Researcher: One asparagine stands out on this target, near the end of its last helix: the nanobody's first two binding loops both reach it. The target is the cellobiose-specific IIB component of a PTS sugar transport system from Marinilactibacillus. What are the two starting sequences?
Target: MSRKHILLICATGMSTNMLVSKMRKAAEKHKLEVNITAVSANDADARLISEEIDIILLGPQVRYMKSKFLKKVEEKQIEVHVIETKDYGMMNADKILLEVLNGTEKNTDE
Starting nanobody: QVQLQESGGGLVQAGGSLRLSCAASGSSSRILRMGWYRQAPGKQREFVAISLTKITNYAGSVKGRFTISRDNAKNTVYLQMNSLEPEDTAVYYCNVYVGNRDYWGQGTQVTVSA

Co-folded model of the target and the binder:
Amino acid sequence: MSRKHILLICATGMSTNMLVSKMRKAAEKHKLEVNITAVSANDADARLISEEIDIILLGPQVRYMKSKFLKKVEEKQIEVHVIETKDYGMMNADKILLEVLNGTEKNTDE
Amino acid sequence: QVQLQESGGGLVQAGGSLRLSCAASGSSSRILRMGWYRQAPGKQREFVAISLTKITNYAGSVKGRFTISRDNAKNTVYLQMNSLEPEDTAVYYCNVYVGNRDYWGQGTQVTVSA
């Protein structure tokens, strides 16, 4: 059984790496079998071609790109969500991970 | 001040079935994860099953015999336990994760006789 793959797309920097690490630890803590990786916005298109992604999580700094990714994955079974600025800044990894895996929300931007 | 109310435990013969339920109330926040753990006498509490909307997971020892489900409208999680074995004898605890905290039920005894 293949694991769900969550791709975090952010601006570059240490905060992205730290959040991914915390989300991986949250997955272990919560007994979730998921893959969590990250890529810069500039490299996201290549990653989407080379890997099977189930969920795209956009960092708040790149939220303006949501409609681009929604169109790009329109014909695929890939969800696109934006991380709340508060959760990203506070690195609320458990909340981010559990909410996206519980969401029945459509791909929308607030 | 989440409150958990478990039910469905009891005594059953090997090969039998039980269904546990756990209703959560008192949360002002969305309940993010619901699950079941168990603790047999003299052992550590161990994972049994967890449910999120998009993902479930089971301990290897119960896979194929136990089924977790949830009714989000009622904030209730269920554990259908089939093909019960004496090794399944334990106190079963409902667990929910909400507001960055785990909450635990009081536990319900399941006893499987040979």

Modeller: Those are the chains, each numbered sequentially as shown. The asparagine is the target's N102. In the starting model, the binder's R30, L32, L52 and T53 all touch it. Beside it lie the target's greasy L98 and L101, and a second patch runs from H30 to V34. The structures are models, and every verdict on binding is also computed, read from how a structure predictor scored the interface; nothing here has been measured.

Researcher: Start with K54L, in CDR2. K54 forms a salt bridge with the target's E79, and its side chain hydrogen-bonds to the backbone of V100. How would you rate this mutation for the binder's binding?

Modeller: Beneficial, most likely, so K54L becomes the template. The salt bridge and the V100 bond go, along with packing on G103. L54 keeps the backbone-to-backbone hydrogen bond with the target's L101 and still packs on that residue, where the binder's I55 now joins it. Y97 loses its contact with D94. A plausible reason is that a greasy side chain suits L101 better than a charged one.

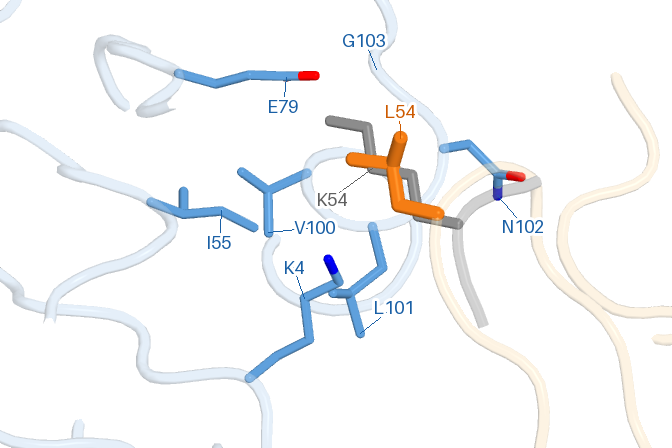
Close-up of K54L, with the old side chain in gray, the new one in orange and the target's residues, including E79, V100 and L101, in blue. Dashes in these pictures mark polar contacts in a single prediction; the description keeps to bonds found in a majority of the models.

Researcher: Now L54W at the same position. Compared with the template, which is expected to bind the target more tightly?

Modeller: The template is, by prediction, so L54 stays. W54 keeps the backbone bond with L101 and touches more of the target, packing on E79, L101, N102 and G103. Meanwhile the binder's R30 loses its packing on N102. Tryptophan may simply be too bulky here, and the longer contact list doesn't translate into a better predicted interface.

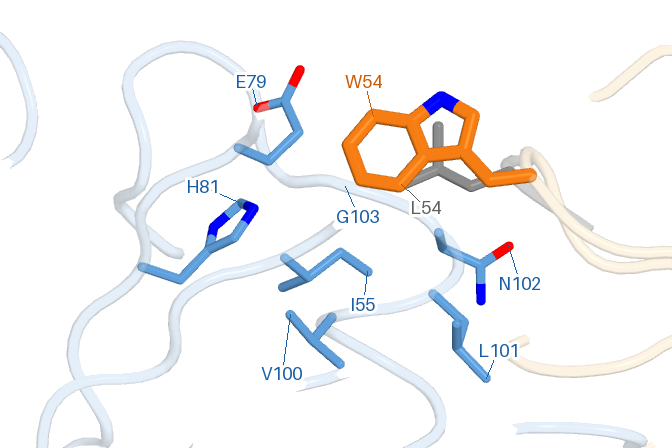
Close-up of L54W beside the target's E79, L101, N102 and G103.

Researcher: Next door is T53, whose side chain hydrogen-bonds to N102, both to its side chain and to its backbone. T53's own backbone bonds to N102 too. Is the T53I mutant a stronger binder than the template, or a weaker one?

Modeller: Neither; it is predicted to bind about equally well, and the template stands. I53 gives up the side-chain hydrogen bonds but keeps the backbone one and still packs on N102. The added greasy surface may offset the lost polar contacts.

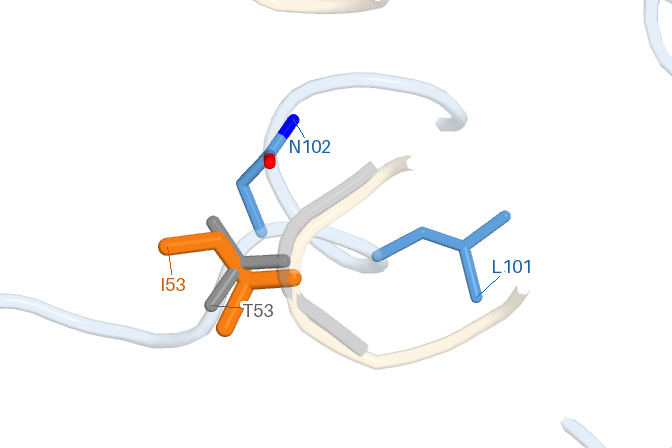
Close-up of T53I near the target's L101 and N102.

Researcher: Over in CDR3, Y97 lies against the target's H30 and L98. Does Y97N reduce the binder's affinity?

Modeller: Yes, the prediction is that it does, and Y97 is kept. N97 loses H30 altogether and has only marginal contact with L98. Asparagine is small and has no aromatic ring, so it probably can't cover the surface that tyrosine does.

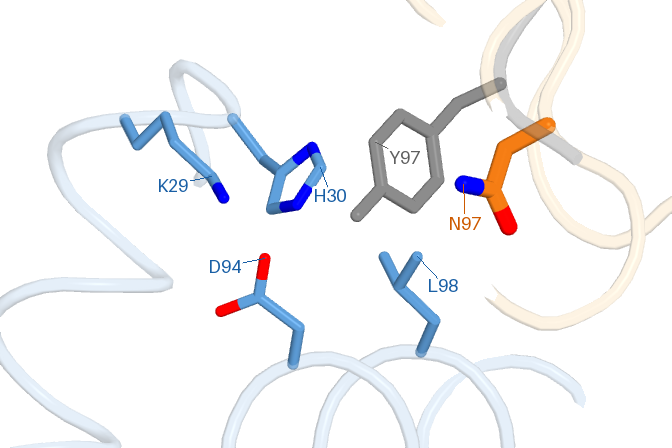
Close-up of Y97N, with the target's H30, D94 and L98 among the residues drawn.

Researcher: Back to CDR2, where I55 packs on the target's L101. How do you rate I55V, which trims the side chain by one carbon?

Modeller: Neutral, most likely, so the template is unchanged. V55 still packs on L101 and adds a contact with the target's K4, while the binder's R30 loses its packing on N102. Valine is nearly as greasy as isoleucine and similarly branched, which probably explains why so little changes.

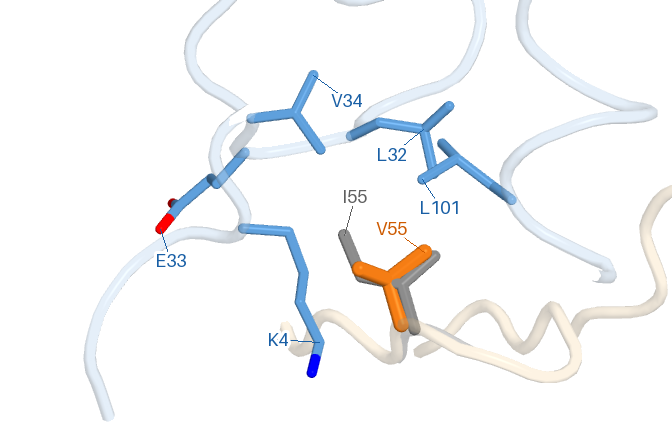
Close-up of I55V, with the target's K4 and L101 among the residues drawn.

Researcher: And I55L, which keeps the size but moves the branch point? Which should hold the target more tightly, this mutant or the template?

Modeller: The template, according to the prediction, so I55 remains. The contacts don't explain it: L55 still packs on L101 and even gains the target's L32. The shape of the side chain may matter here, but that is only a guess.

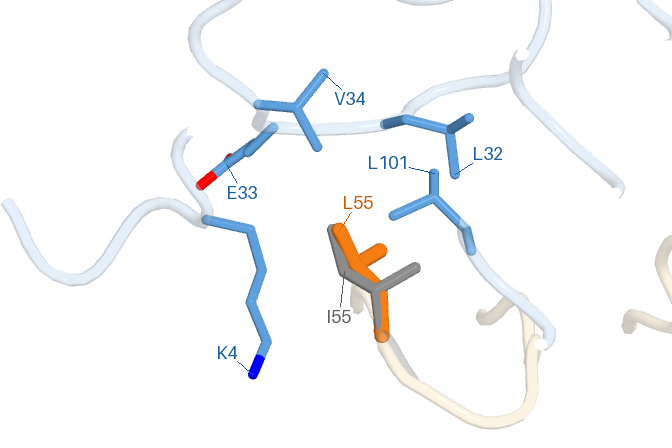
Close-up of I55L, with the target's L32 and L101 among the residues drawn.

Researcher: Let's return to position 53 with T53V. Valine is close to threonine in size but has no hydroxyl. Would you call this mutant a stronger binder than the template, or a weaker one?

Modeller: Neither; the two are predicted to be equivalent, and T53 stays in the template. V53 loses the side-chain hydrogen bonds to N102, while the backbone bond and the packing on N102 persist. That suggests the hydroxyl's bonds contribute little overall.

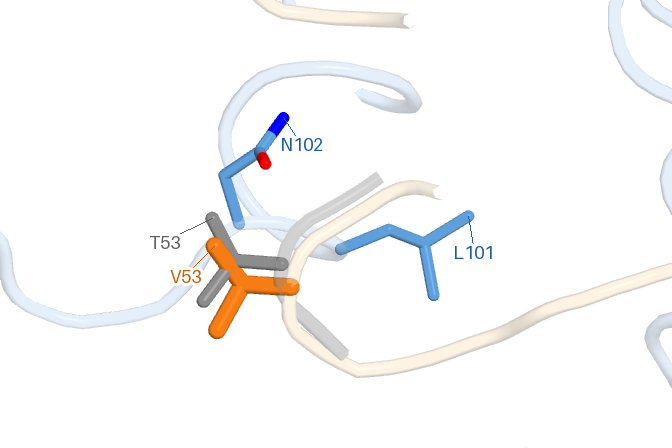
Close-up of T53V near the target's L101 and N102.

Researcher: L52 packs on the target's L98, L101 and N102 all at once. Does L52S lower the affinity?

Modeller: Yes, and by a wide margin in the prediction, so L52 is retained. The model no longer places the binder on the target with any confidence, which leaves no new contacts to interpret. Serine is small and polar, so the likely problem is the loss of the greasy bulk that L52 sets against L98 and L101.

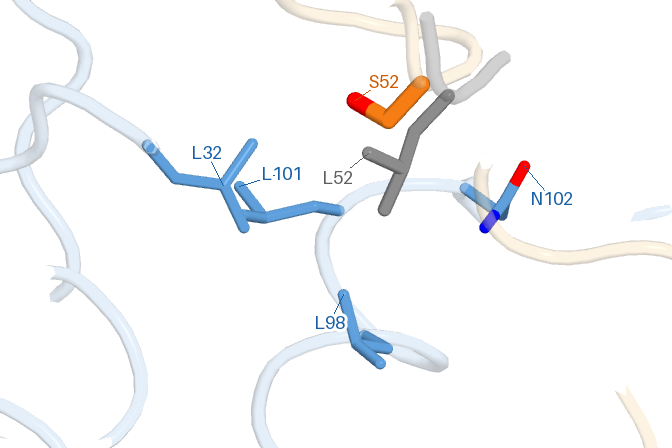
Close-up of L52S, with the target's L32, L98, L101 and N102.

Researcher: I50 is at the start of CDR2 and packs on the target's L32. What is your rating for I50E?

Modeller: Harmful, most likely, and severely so; the template keeps I50. Here too the predictor can't settle on how the binder docks, so the new side chain has no dependable contacts. Glutamate swaps a greasy group for a full negative charge, and that charge is probably poorly accommodated here.

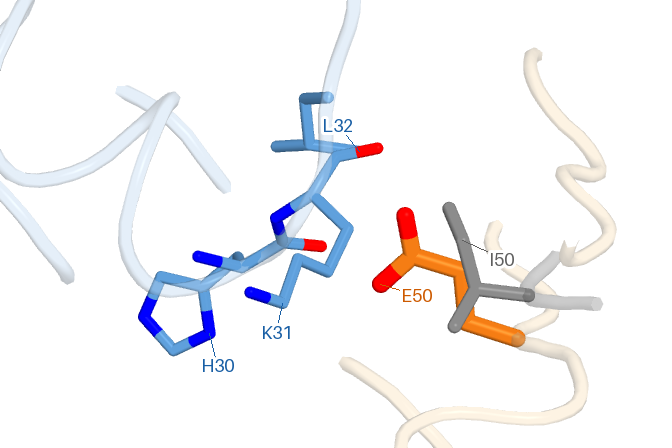
Close-up of I50E, with the target's H30, K31 and L32.

Researcher: Take L54V next, a shorter greasy side chain facing L101. Set against the template, which one binds more tightly?

Modeller: The template, as far as the prediction goes, and L54 stays. V54 has no lasting contact with the target, so both the packing on L101 and the backbone bond disappear. Other contacts shift as well: the binder's L52 trades N102 for the target's L32, R30 loses N102, Y97 gains D94, and the binder's D102 forms a salt bridge with the target's K29. Valine may be too short to hold this spot.

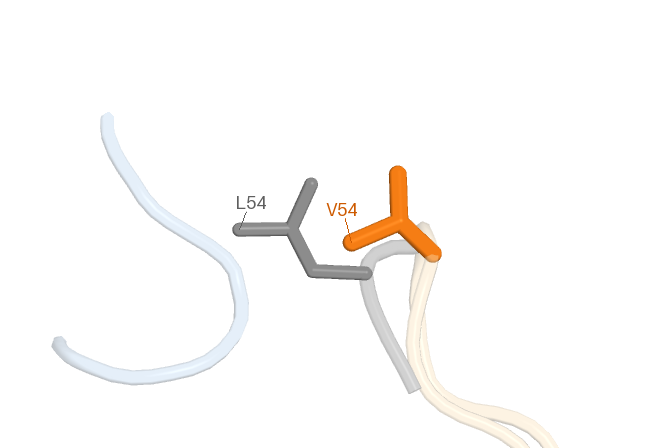
Close-up of L54V, with the old binder laid onto the new pose; no target residue is close enough to be drawn.

Researcher: Y97Q puts a longer polar side chain where Y97N put a short one. Does it describe a stronger binder than the template, or a weaker one?

Modeller: A weaker one, by prediction, so Y97 stays in place. Q97 makes only fleeting contact with H30, D94 and L98. Its extra length reaches the same neighborhood, but without an aromatic ring it probably has too little surface to press against them.

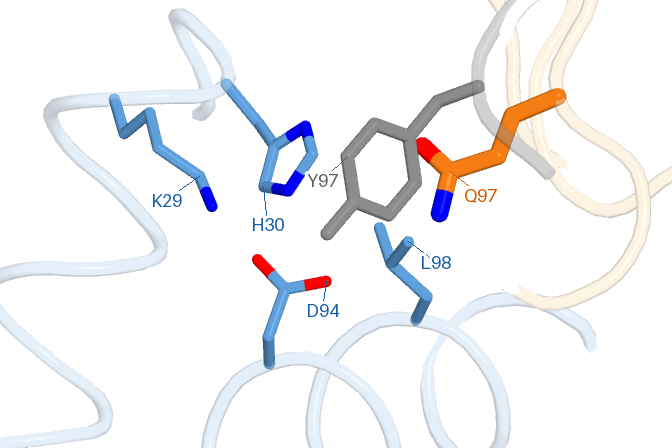
Close-up of Y97Q, with the target's H30, D94 and L98 among the residues drawn.

Researcher: N57, late in CDR2, uses its side chain to hydrogen-bond to the backbone of the target's K31, and it packs on E33. Does N57W reduce affinity?

Modeller: Yes, drastically, if the prediction holds, and N57 is kept. The binder loses its confident placement, so there is nothing reliable to say about what W57 touches. The likeliest trouble is size: a large aromatic group replaces a small polar one that had been bonding to the target's backbone.

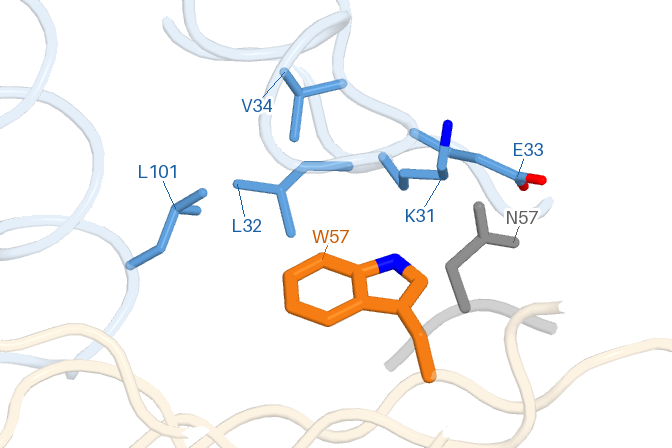
Close-up of N57W, with the target's K31, L32 and E33 among the residues drawn.

Researcher: How would you rate L54T, which is about the size of valine but carries a hydroxyl?

Modeller: Harmful, most likely, so the template still has L54. T54 only grazes L101, and the backbone bond is gone. As with L54V, the binder's L52 moves from N102 to the target's L32, Y97 picks up D94, and the binder's D102 pairs with the target's K29. Threonine is shorter and more polar than leucine, so it probably fills the space against L101 poorly.

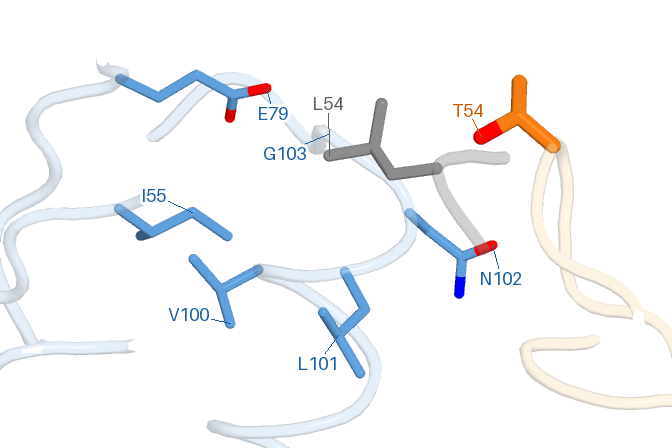
Close-up of L54T, with the target's E79, L101 and N102 among the residues drawn.

Researcher: I50N replaces the greasy I50 with a polar side chain that has no charge. Which is predicted to bind better, this mutant or the template?

Modeller: The I50N mutant, so the template now carries K54L+I50N. The packing on the target's L32 is lost, but N50's side chain hydrogen-bonds to the backbone of both H30 and K31. Nearby, N57 switches its side-chain bond from K31's backbone to E33's and its packing from E33 to L32. An uncharged polar group seems well matched to exposed backbone here.

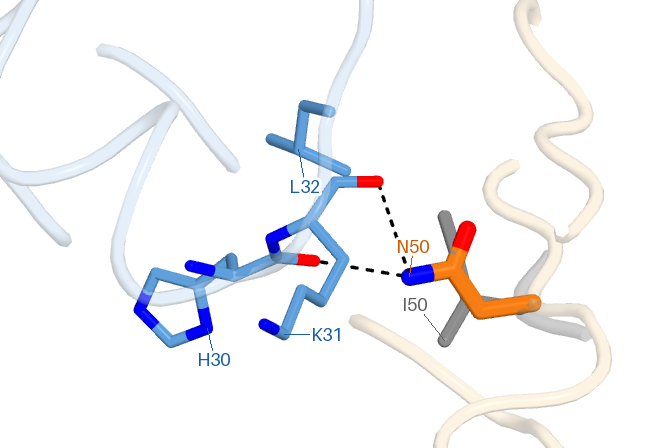
Close-up of I50N, with the target's H30, K31 and L32.

Researcher: With that template, try Y97K. Is it the stronger binder or the weaker one?

Modeller: The weaker one, in the model's estimate, so Y97 stays. K97 still packs on H30 and L98, yet N50 loses its hydrogen bond to the backbone of K31. Lysine's long chain can reach the same residues, but it is charged and has no ring, which may make it a poorer partner for them.

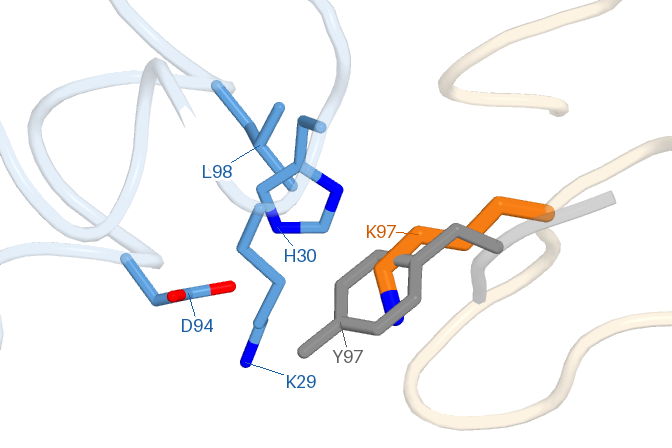
Close-up of Y97K, with the target's H30, D94 and L98 among the residues drawn.

Researcher: R30, in CDR1, has side-chain hydrogen bonds to the backbone of N102 and G103, and it packs on N102. R30G removes that side chain entirely. Does it cost affinity?

Modeller: No, the predicted affinity stays about the same, and the template is unchanged. G30 has no lasting contact with the target, so all of those interactions vanish without a visible penalty. One possible reading is that holding a flexible, charged arginine in place costs about as much as its bonds return.

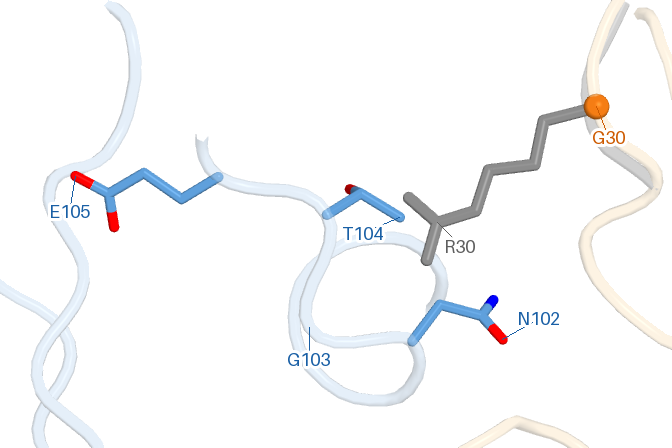
Close-up of R30G, with the target's N102 and G103 among the residues drawn.

Researcher: T53R adds a long, positively charged side chain within reach of E79. What rating does it get?

Modeller: Neutral, most likely, so T53 remains. R53 does form a salt bridge with E79, and it keeps the backbone bond to N102 and the packing there, while the side-chain hydrogen bond to N102 is lost. The new charge pair may do no more than make up for that loss.

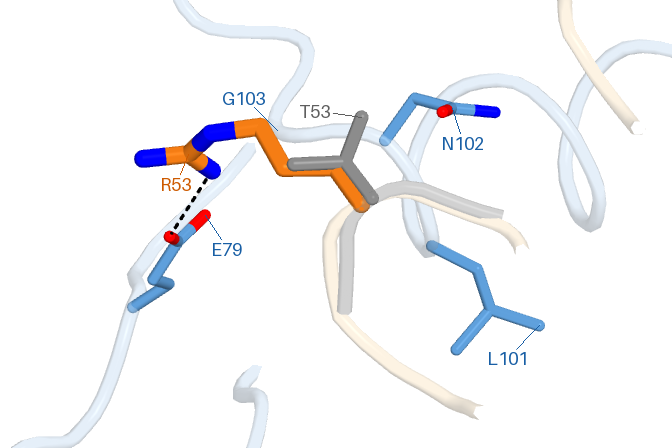
Close-up of T53R, with the target's E79, L101, N102 and G103.

Researcher: L54S puts a small hydroxyl side chain against L101. Which comes out as the tighter binder, the mutant or the template?

Modeller: The template, by prediction, and L54 stays. S54 keeps the backbone-to-backbone bond with L101, and its side chain adds a hydrogen bond to L101's backbone, but the packing on L101 is gone. Those polar bonds probably can't replace leucine's greasy contact.

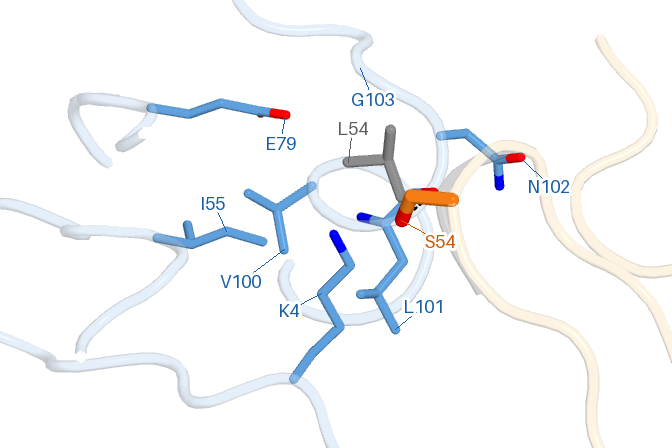
Close-up of L54S, with the target's E79, V100 and L101 among the residues drawn.

Researcher: That was the last mutant. Where does the design end up?

Modeller: The best design is the start plus K54L+I50N, and it is predicted to bind far better than the start. The model is confident of how it docks, though whether it binds in reality is unknown.
Final nanobody: QVQLQESGGGLVQAGGSLRLSCAASGSSSRILRMGWYRQAPGKQREFVANSLTLITNYAGSVKGRFTISRDNAKNTVYLQMNSLEPEDTAVYYCNVYVGNRDYWGQGTQVTVSA

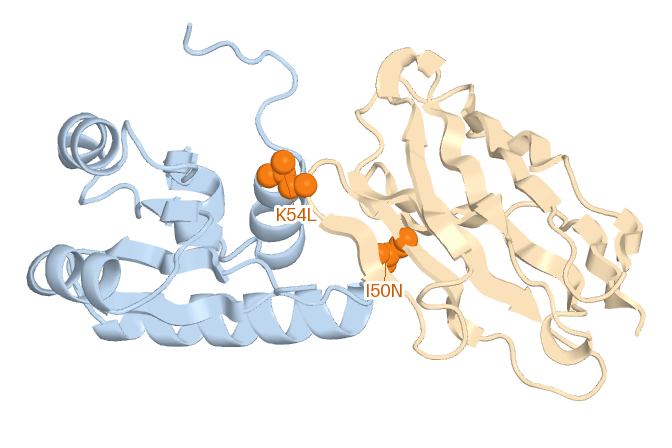
The whole final complex, with the target in pale blue, the binder in pale orange and the side chains that differ from the start as orange spheres.

Researcher: So what does this target want from a binder?

Modeller: The predictions favor a greasy center with polar contacts at its edge. Against the target's L98 and L101, position 52 should stay leucine; serine, the only alternative tried, fares very badly. Position 54 also wants leucine: lysine is too charged, valine and threonine probably too short, serine too small and polar, and tryptophan probably too bulky. At 55, isoleucine and valine are equivalent, while leucine is worse for reasons the contacts don't show.

Around the target's H30 to E33, position 50 favors asparagine, which can bond to exposed backbone. Isoleucine is second best, and glutamate should be avoided. Position 57 is best left as asparagine, at least over tryptophan. Position 97 calls for tyrosine's broad aromatic face on H30 and L98, since asparagine, glutamine and lysine all weaken the predicted binding.

N102 is more forgiving than its many contacts suggest. Position 53 accepts threonine, isoleucine, valine or arginine, and in every case the backbone bond to N102 survives. R30 can even become glycine at no predicted cost. A hydrogen bond or salt bridge at this edge is therefore a weak reason to choose a residue. The binder's L32, R33, F47 and K63 also touch the target in the final model, but none was mutated, so their importance remains open.